# Designing a minibinder against a transglycosylase SLT domain

The surface that the binder covers on this target, a transglycosylase SLT domain-containing protein, has two parts. One is a mostly polar stretch of strand and loop. The other is a helical face presenting leucine, tyrosine and lysine, bordered by a histidine and a short loop rich in hydroxyl groups.

Target sequence: MKRTFVTVAAGLAVLIAAGQARADCFDEAAKYQKVNPLILRAIAWQESHNRPDAQHKNANGSTDYGVMQINSIHLPVLAQYGISQGTLMEPCKNVYIAAWHLRRQMNKYGNTWQAVGAYHSETPALRDKYAMQIAAILRKWNLMPAAAR

Starting binder, a helical minibinder of 89 residues: MLAALLGSSRGRRYYESYRRNRRRFERLRERLRGRGVSEEEIERLFDKFFSELSRFSPEDFSDEEVVEAFRITVEDFLRNPREWRERLR

The predicted pose of the binder on its target:
Amino acid sequence: MKRTFVTVAAGLAVLIAAGQARADCFDEAAKYQKVNPLILRAIAWQESHNRPDAQHKNANGSTDYGVMQINSIHLPVLAQYGISQGTLMEPCKNVYIAAWHLRRQMNKYGNTWQAVGAYHSETPALRDKYAMQIAAILRKWNLMPAAAR
Amino acid sequence: MLAALLGSSRGRRYYESYRRNRRRFERLRERLRGRGVSEEEIERLFDKFFSELSRFSPEDFSDEEVVEAFRITVEDFLRNPREWRERLR
Repeated sequence: MKRTFVTVAAGLAVLIAAGQARADCFDEAAKYQKVNPLILRAIAWQESHNRPDAQHKNANGSTDYGVMQINSIHLPVLAQYGISQGTLMEPCKNVYIAAWHLRRQMNKYGNTWQAVGAYHSETPALRDKYAMQIAAILRKWNLMPAAAR
Repeated sequence: MLAALLGSSRGRRYYESYRRNRRRFERLRERLRGRGVSEEEIERLFDKFFSELSRFSPEDFSDEEVVEAFRITVEDFLRNPREWRERLR
């Protein structure tokens, strides 16, 4: 009981962090997976315009979930880690899973723009289109404050 | 299957792009046939490509860009058939 303190308080910090989780989770997930946090933020913008409640049903019957638009095709692998479909709609966990997915692509392609494109599609023509879209977002942000160079 | 594209609004937009350019896609299909690719594999390649394409906003690809992206995909298949066959399973 002396060490059961603040489970609710930790919940309160995370509750305020629904907005703060969108901000803080990118840096934490990026640090954990050793990926660039600005790439994760650009993916969030590209995929959902930072909407943590986003869902999109695809023509093949799959669904893209959450701020990072995690495709349901990944659910069998994620289930091995105890991650369910409902977990994908939690904003911070969605970002952590996306960072894990990006890390898998970087392990396969190296730390390259091909890996960034492969987050969305491994088909080369479509992969390269996506990489260009992410790069364009990062360039646009660089024209504001000089943080993303 | 291309008919699955009709199940979503983005899929419909790309299905119409396919229809407007049907001759160009038929020429690419014939190229695959001419290299001995089975009809089953050709259909799987079309389905895979358009399924992935339909995850992009319709404004991301003009008709010309769709045809060119598929042409590049056909060339990649012909250069890397083993890798592609794994992906098409």

All structures and binding outcomes described here are predictions from a model, not measurements.

At the start, binder helix 3 and the loop after it span the site from target Asn58 to Gln133. Helices 4 and 5 lie beside the segment from target Glu122 to Lys129, and the binder's N-terminal region approaches target Ala59. Each variant is made from the best design so far, called the reference, and is compared with it.

## Around target Thr123 and Pro124

Mutating binder Asp76 to Ile, in helix 4, makes the design far less likely to bind, by the model. Asp76 only grazes target Pro124, yet with isoleucine there the binder has no reliable placement. So light a contact does not explain so large a loss. The starting design remains the reference.

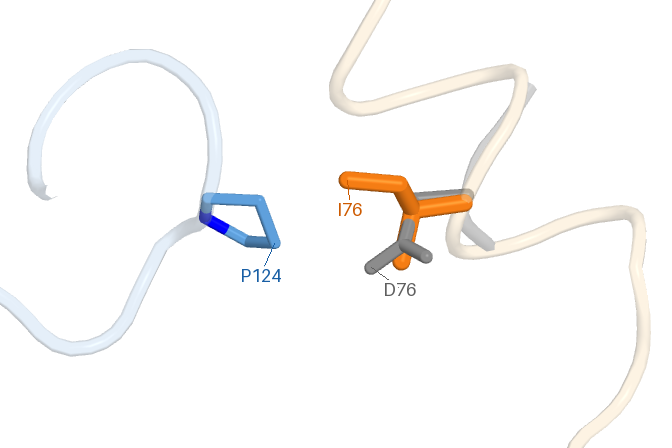
Asp76 to Ile near target Pro124, overlaid on the reference pose, with the old side chain in gray, the new one in orange and the target in blue. Only one of the repeated predictions is pictured each time, with dashes for its possible hydrogen bonds; some don't hold up in repeat predictions, and the text doesn't count them.

With Glu52 to Tyr, in binder helix 3, predicted binding becomes much less likely. Glu52 forms hydrogen bonds with target Ser121 and Thr123, while the tyrosine variant has no well-defined position on the target. A carboxylate is a good acceptor for a hydroxyl-bearing loop, and a bulky, neutral ring probably cannot reproduce its geometry.

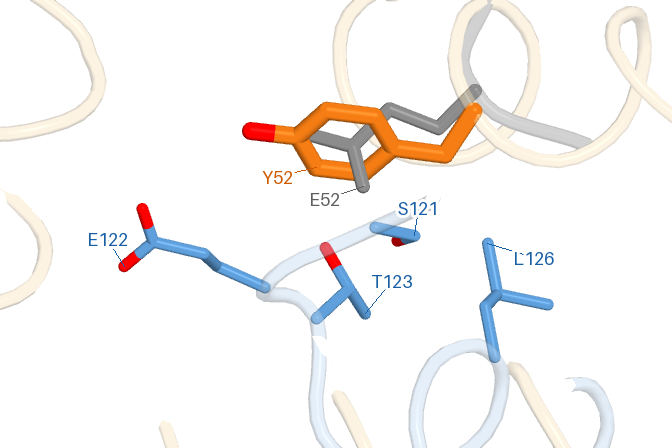
Glu52 to Tyr, laid onto the reference pose beside target Ser121, Glu122, Thr123 and Leu126.

Thr73 to Val, in helix 4, gives a binder that the model finds far less likely to bind. Thr73 rests against target Thr123, and the variant's complex is too uncertain to show what valine does. The two side chains are nearly the same shape, which suggests that the hydroxyl matters, although no hydrogen bond from it to the target is seen.

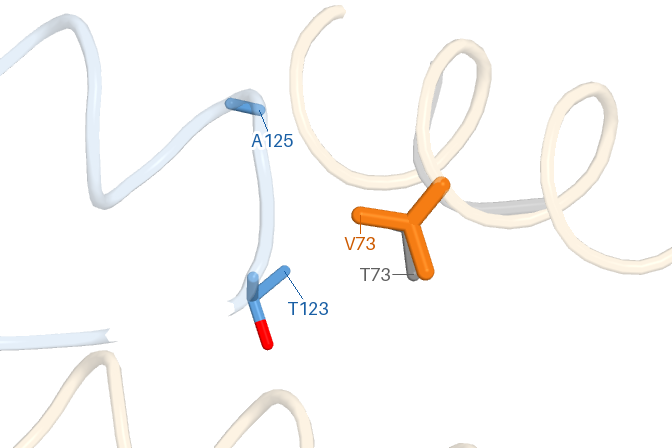
Thr73 to Val on the reference pose, with target Thr123 and Ala125.

The next variant combines Ser8 to His in the binder's first loop, Leu53 to Phe in helix 3, and Glu65 to Asp and Asp76 to Gly in helix 4. By the model, it is far less likely to bind. In the reference, these positions respectively touch target Ala59, sit against Leu126, form a salt bridge with Lys129 and brush Pro124. No dependable complex emerges afterward. Phenylalanine may crowd Leu126, aspartate may fall short of the lysine, and glycine may loosen its helix, but the effects cannot be separated.

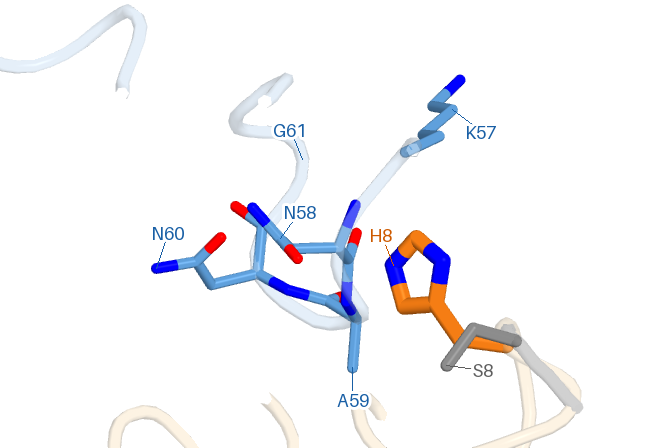
Ser8 to His, superimposed on the reference pose next to target residues Lys57 through Gly61.

## The target's Ala59 loop and His120

Ala4 to Leu, in binder helix 1, makes the design more likely to bind, according to the model. Alanine scarcely reaches target Ala59, whereas leucine settles against it, and elsewhere binder Asp76 comes into fuller contact with target Pro124. The gain may come from covering a small nonpolar spot or from a shift in how this particular design sits. The variant carrying Leu4 becomes the reference.

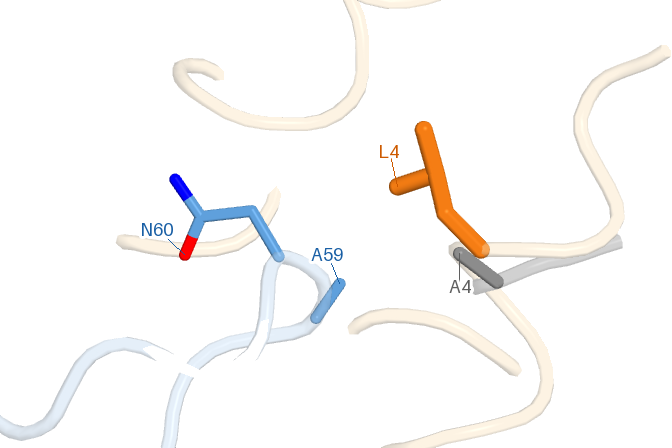
Ala4 to Leu beside target Ala59 and Asn60.

Taken together, Glu52 to Tyr, Ser54 to Met, Phe56 to Ala and Glu65 to Asp leave the binder much less likely to bind in the prediction. Phe56, in the loop after helix 3, normally nestles among target His120, Leu126 and Tyr130, a surface that alanine is too small to cover. Ser54, in helix 3, only skims target Ala59. The variant cannot be placed with confidence, but because the tyrosine at position 52 is damaging alone, the result says little about the other mutations.

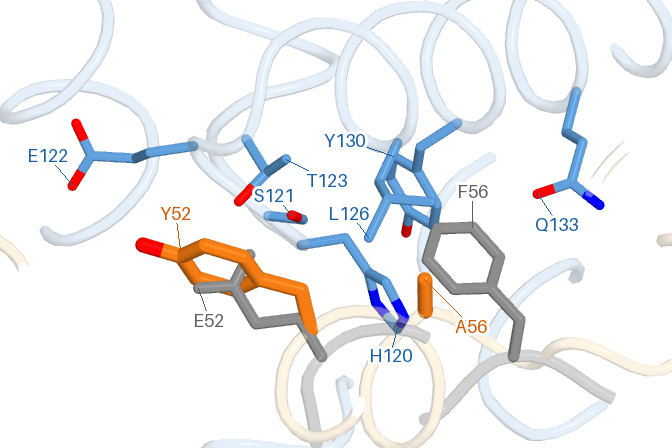
Phe56 to Ala and Glu52 to Tyr on the reference pose, with target residues including His120, Ser121, Thr123, Leu126 and Tyr130.

After the single mutation Arg55 to Gln, in helix 3, the model rates the binder far less likely to bind. Arg55 lies against target Asn58 and His120, forms a salt bridge with Asp64, and is tied to His120 by hydrogen bonds involving the backbone of each residue. Gln55 keeps only glancing contact with target Asn58, Asn71 and His120, and binder Asp76 loses its packing against Pro124. Shorter and uncharged, glutamine apparently cannot both span this stretch and pair with the aspartate.

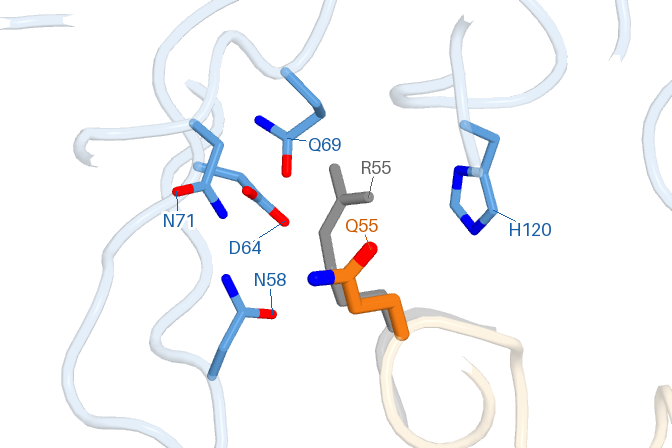
Arg55 to Gln among target Asn58, Asp64, Gln69, Asn71 and His120.

Leu4 to Val and Leu5 to Lys in helix 1, joined by Glu52 to Asn and Arg55 to Ala in helix 3, produce a design predicted to be far less likely to bind. In the reference, Leu4 leans on target Ala59 and Leu5 just reaches it. The variant's position is unresolved. The helix 3 mutations are plausible causes, since they remove the charge that pairs with target Asp64 and the carboxylate that meets Ser121 and Thr123, but neither is isolated here.

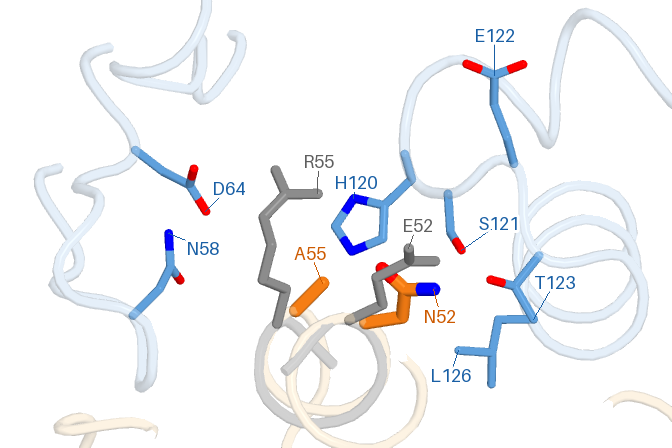
Arg55 to Ala and Glu52 to Asn, overlaid on the reference pose near target Asn58, Asp64, His120, Ser121 and Thr123.

## The target's Leu126 face and the adjoining loop

A binder carrying Ser8 to His, Phe49 to Trp, Phe56 to His and Trp84 to Gln is, by the model, much less likely to bind. Before mutation, Phe49 in helix 3 and Phe56 both press against target Leu126, Trp84 in helix 5 covers Thr123, and Ser8 lightly touches the stretch from Lys57 to Ala59. Afterward, no trustworthy arrangement is found. Enlarging one aromatic side chain while making the others smaller and more polar could spoil the nonpolar fit, though each mutation's share is unknown.

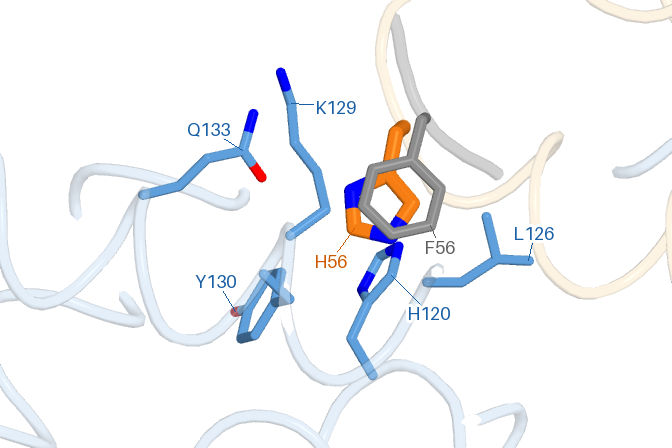
Phe56 to His on the reference pose, surrounded by target His120, Leu126, Lys129, Tyr130 and Gln133.

Ser8 to Leu, Phe56 to Tyr, Asp76 to Leu and Arg87 to Gln together make binding far less likely in the model. Binder Arg87, in helix 5, lies along target Glu122 and hydrogen-bonds to Thr123, while Asp76 sits against Pro124. The new contacts are too uncertain to read. Glutamine gives up a positive charge near a target acid, tyrosine brings a hydroxyl into the packing around Leu126, and the leucines replace polar groups at the edges. Any of these might contribute.

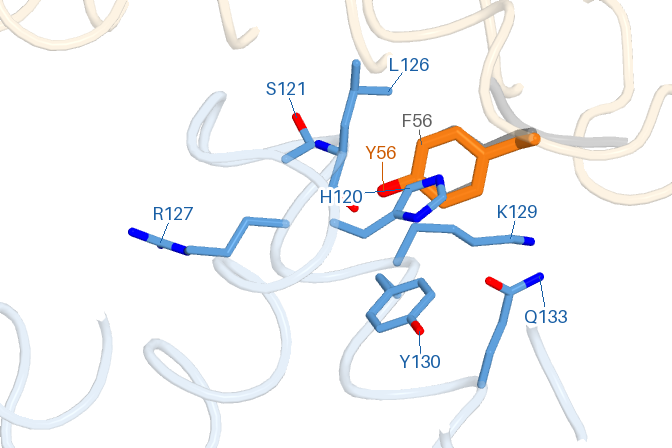
Phe56 to Tyr, laid onto the reference pose, with target residues including His120, Leu126, Lys129 and Tyr130.

The model judges the combination of Leu4 to Ala, Glu52 to Asp, Phe61 to Met and Arg87 to Lys far less likely to bind. Binder Phe61, in the loop before helix 4, contacts target Leu126 and Lys129 in the reference, and the variant finds no definite seat. Every charge is preserved and position 4 merely returns to its starting residue, so reach and shape are the likelier explanation. Aspartate is shorter than glutamate, methionine lacks a flat ring, and lysine has a smaller hydrogen-bonding head than arginine.

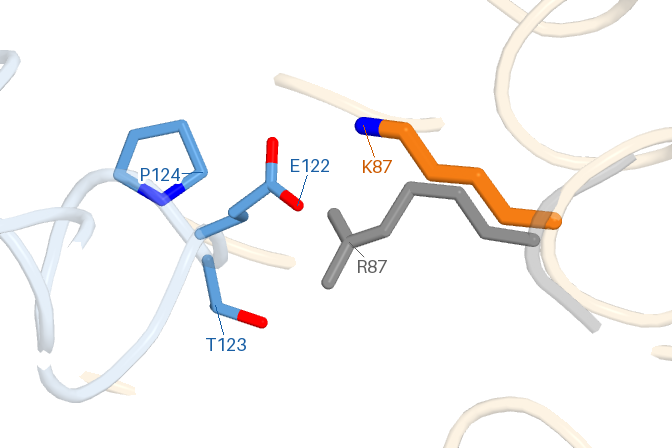
Arg87 to Lys on the reference pose, next to target Glu122, Thr123 and Pro124.

On its own, Glu52 to His leaves the binder far less likely to bind, as modelled. The glutamate's hydrogen bonds to target Ser121 and Thr123 give way to a complex that cannot be reliably predicted. Histidine, like tyrosine, can form hydrogen bonds, so polarity alone seems insufficient here. The Leu4 design is still the reference.

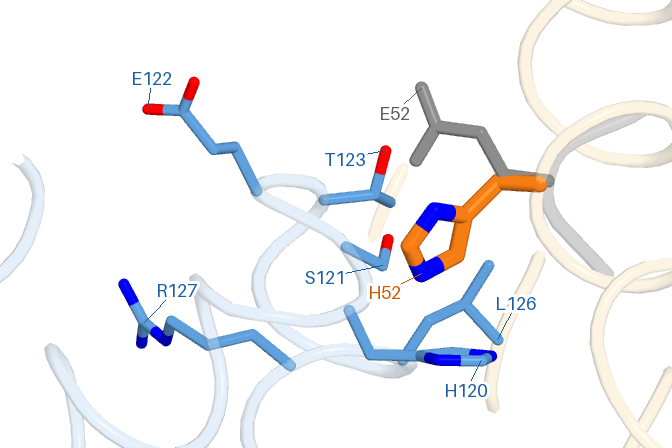
Glu52 to His, superimposed on the reference pose near target His120, Ser121, Thr123 and Leu126.

## Across the site, from target Asn60 to Ala125

With Ser51 to Asp, in helix 3, the binder is more likely to bind, by the model. Ser51 hydrogen-bonds to target Asn60 in the starting design but only brushes it in the current reference, and Asp51 touches it just as lightly. The contacts therefore do not explain the gain, although the added charge might affect the helix or its electrostatic surroundings. Asp51 is carried forward alongside Leu4.

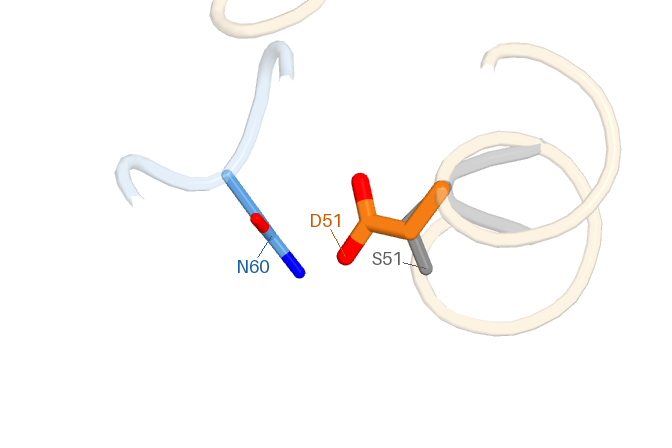
Ser51 to Asp beside target Asn60.

Ser62 to Asp, in the binder loop before helix 4, makes predicted binding less likely, though the drop is smaller than the earlier ones. Neither residue keeps a consistent contact with the target, so any cause is probably indirect. One possibility is repulsion within an already acidic stretch of the binder, which includes Asp60 and Glu65.

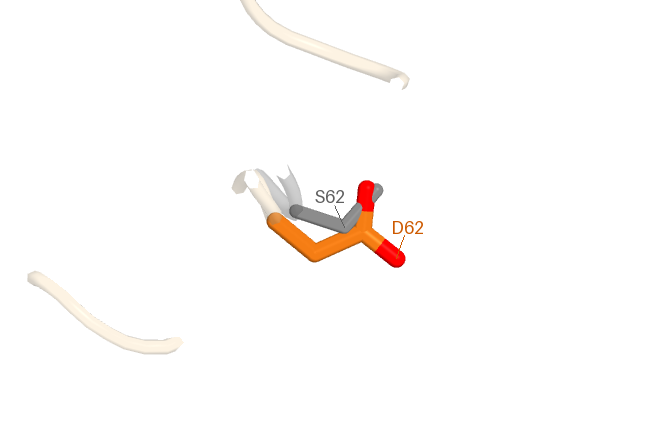
Ser62 to Asp, with no target residue near enough to be drawn.

Changing Ile72 to Lys, in helix 4, yields a binder that is far less likely to bind in the model's estimate. Ile72 makes a nonpolar contact with target Ala125, and the lysine variant has no settled position. In this sequence background, the exchange may cost useful packing or disturb the way helix 4 sits. The reference keeps its isoleucine.

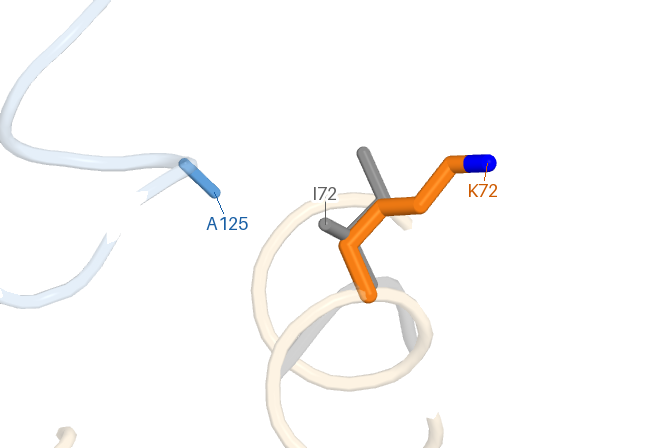
Ile72 to Lys, overlaid on the reference pose opposite target Ala125.

When Leu5 to Met, Asp51 to Pro, Arg55 to Lys and Phe56 to Ile come together, the design is computed to be much less likely to bind. Binder Leu5 and Asp51 have only marginal contacts, with target Ala59 and Asn60, whereas Arg55 and Phe56 both engage His120. The variant yields no credible complex. Proline may distort helix 3, lysine may miss arginine's hydrogen bonds despite keeping its charge, and isoleucine offers no aromatic face. None can be singled out.

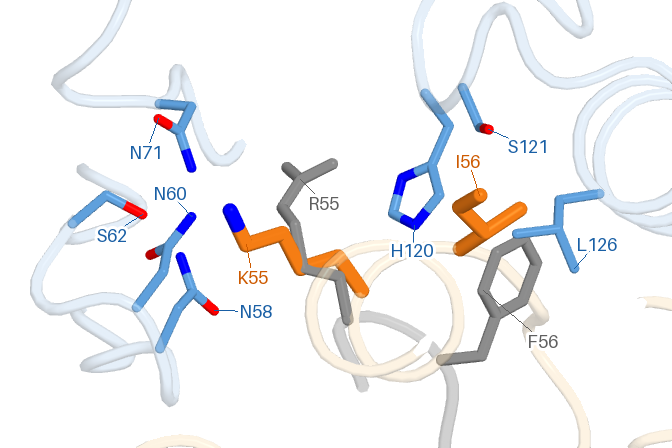
Phe56 to Ile and Arg55 to Lys on the reference pose, with target residues including Asn58, Asn60, His120 and Leu126.

Glu52 to Met, Leu53 to Val, Phe61 to Gly and Arg87 to Asn give a variant that is far less likely to bind, according to the model. In the reference, binder Glu52 and Arg87 hydrogen-bond to target Thr123, while Leu53 and Phe61 help cover Leu126. Where the mutated binder would sit is unclear. It probably suffers in both regions, since methionine has no carboxylate and the other replacements all remove bulk.

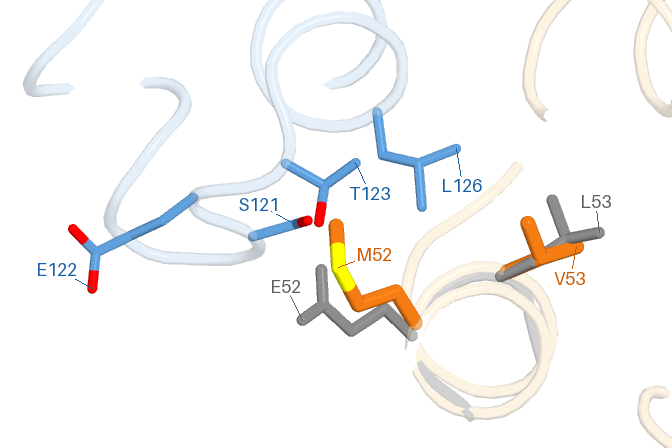
Glu52 to Met and Leu53 to Val, laid onto the reference pose beside target Ser121, Glu122, Thr123 and Leu126.

Ala3 to Arg and Leu4 to Ala in helix 1, with Ile72 to Lys and Phe77 to Tyr in helix 4, give a variant that is more likely to bind, according to the model. Binder positions 3 and 77 have no persistent target contact before or after. Leu4 by now only grazes target Ala59, as does the alanine replacing it. Lys72 touches target Ala125 more lightly than isoleucine does, and binder Asp76 loses its packing against Pro124.

These contacts do not account for the improvement, and no single mutation can take the credit. Since Ile72 to Lys alone is strongly disfavored in the same reference, its effect evidently depends on the accompanying mutations, perhaps through changes within the binder. This variant becomes the reference, with all four mutations kept.

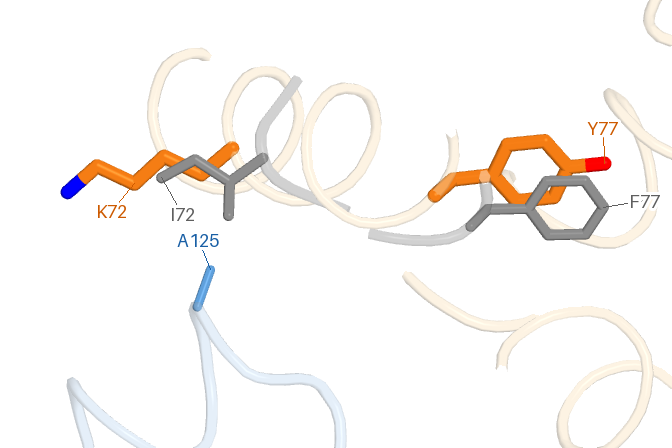
Ile72 to Lys and Phe77 to Tyr, shown with target Ala125.

Glu52 to Ile, in helix 3, makes this binder far less likely to bind, by the model. In the reference, Glu52 hydrogen-bonds to target Ser121 and Thr123, including the backbone of Thr123. Isoleucine's side chain can make no such bonds, and the variant cannot be positioned reliably. As with tyrosine and histidine, loss of a well-placed carboxylate is the simplest reading.

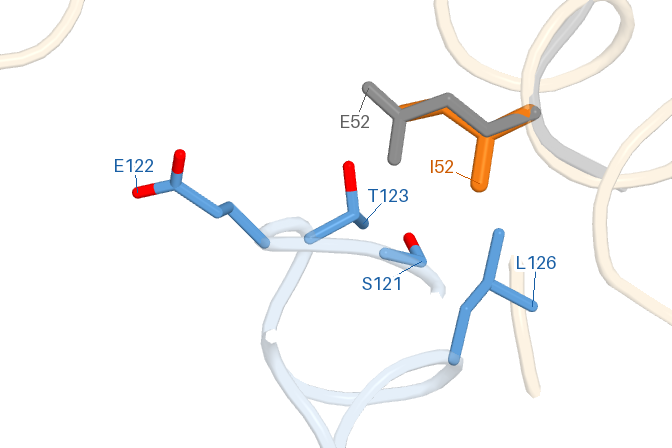
Glu52 to Ile on the reference pose, with target Ser121, Glu122, Thr123 and Leu126.

## The interface as a whole

The best design overall differs from the start by Ala3 to Arg, Ser51 to Asp, Ile72 to Lys and Phe77 to Tyr. By the model, it is far more likely to bind than the starting design, and its interface is predicted with confidence.

Final binder: MLRALLGSSRGRRYYESYRRNRRRFERLRERLRGRGVSEEEIERLFDKFFDELSRFSPEDFSDEEVVEAFRKTVEDYLRNPREWRERLR

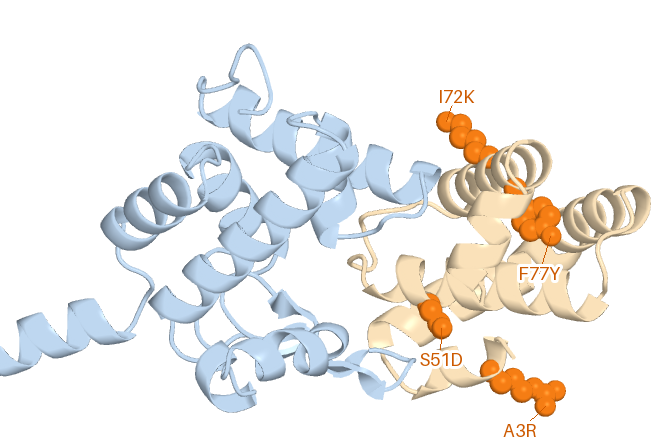
The whole final complex, with the target in pale blue, the binder in pale orange and the side chains that differ from the start as orange spheres.

The predictions favor a binder with glutamate at position 52, facing target Ser121 and Thr123, and arginine at position 55, reaching target Asn58, Asp64 and His120. Single mutations support both. They also favor nonpolar cover for target Leu126 from binder Phe49, Leu53, Phe56 and Phe61, along with Trp84 against target Thr123 and Glu65 paired with target Lys129, although that evidence comes only from combined mutations. At the edges, binder Ser8 meets target Ala59, Arg10 meets His56, and Asp60 hydrogen-bonds to Lys129 and Gln133, but none of these is tested alone.

The predictions argue against ring or aliphatic side chains at binder position 52, shortening Arg55, and reshaping the nonpolar cluster. They also disfavor valine at 73, isoleucine at 76 and aspartate at 62, so a modest or absent contact does not make a position safe to change. The favored designs keep the central polar and aromatic contacts intact and vary the periphery, where a mutation's predicted effect can depend on what accompanies it.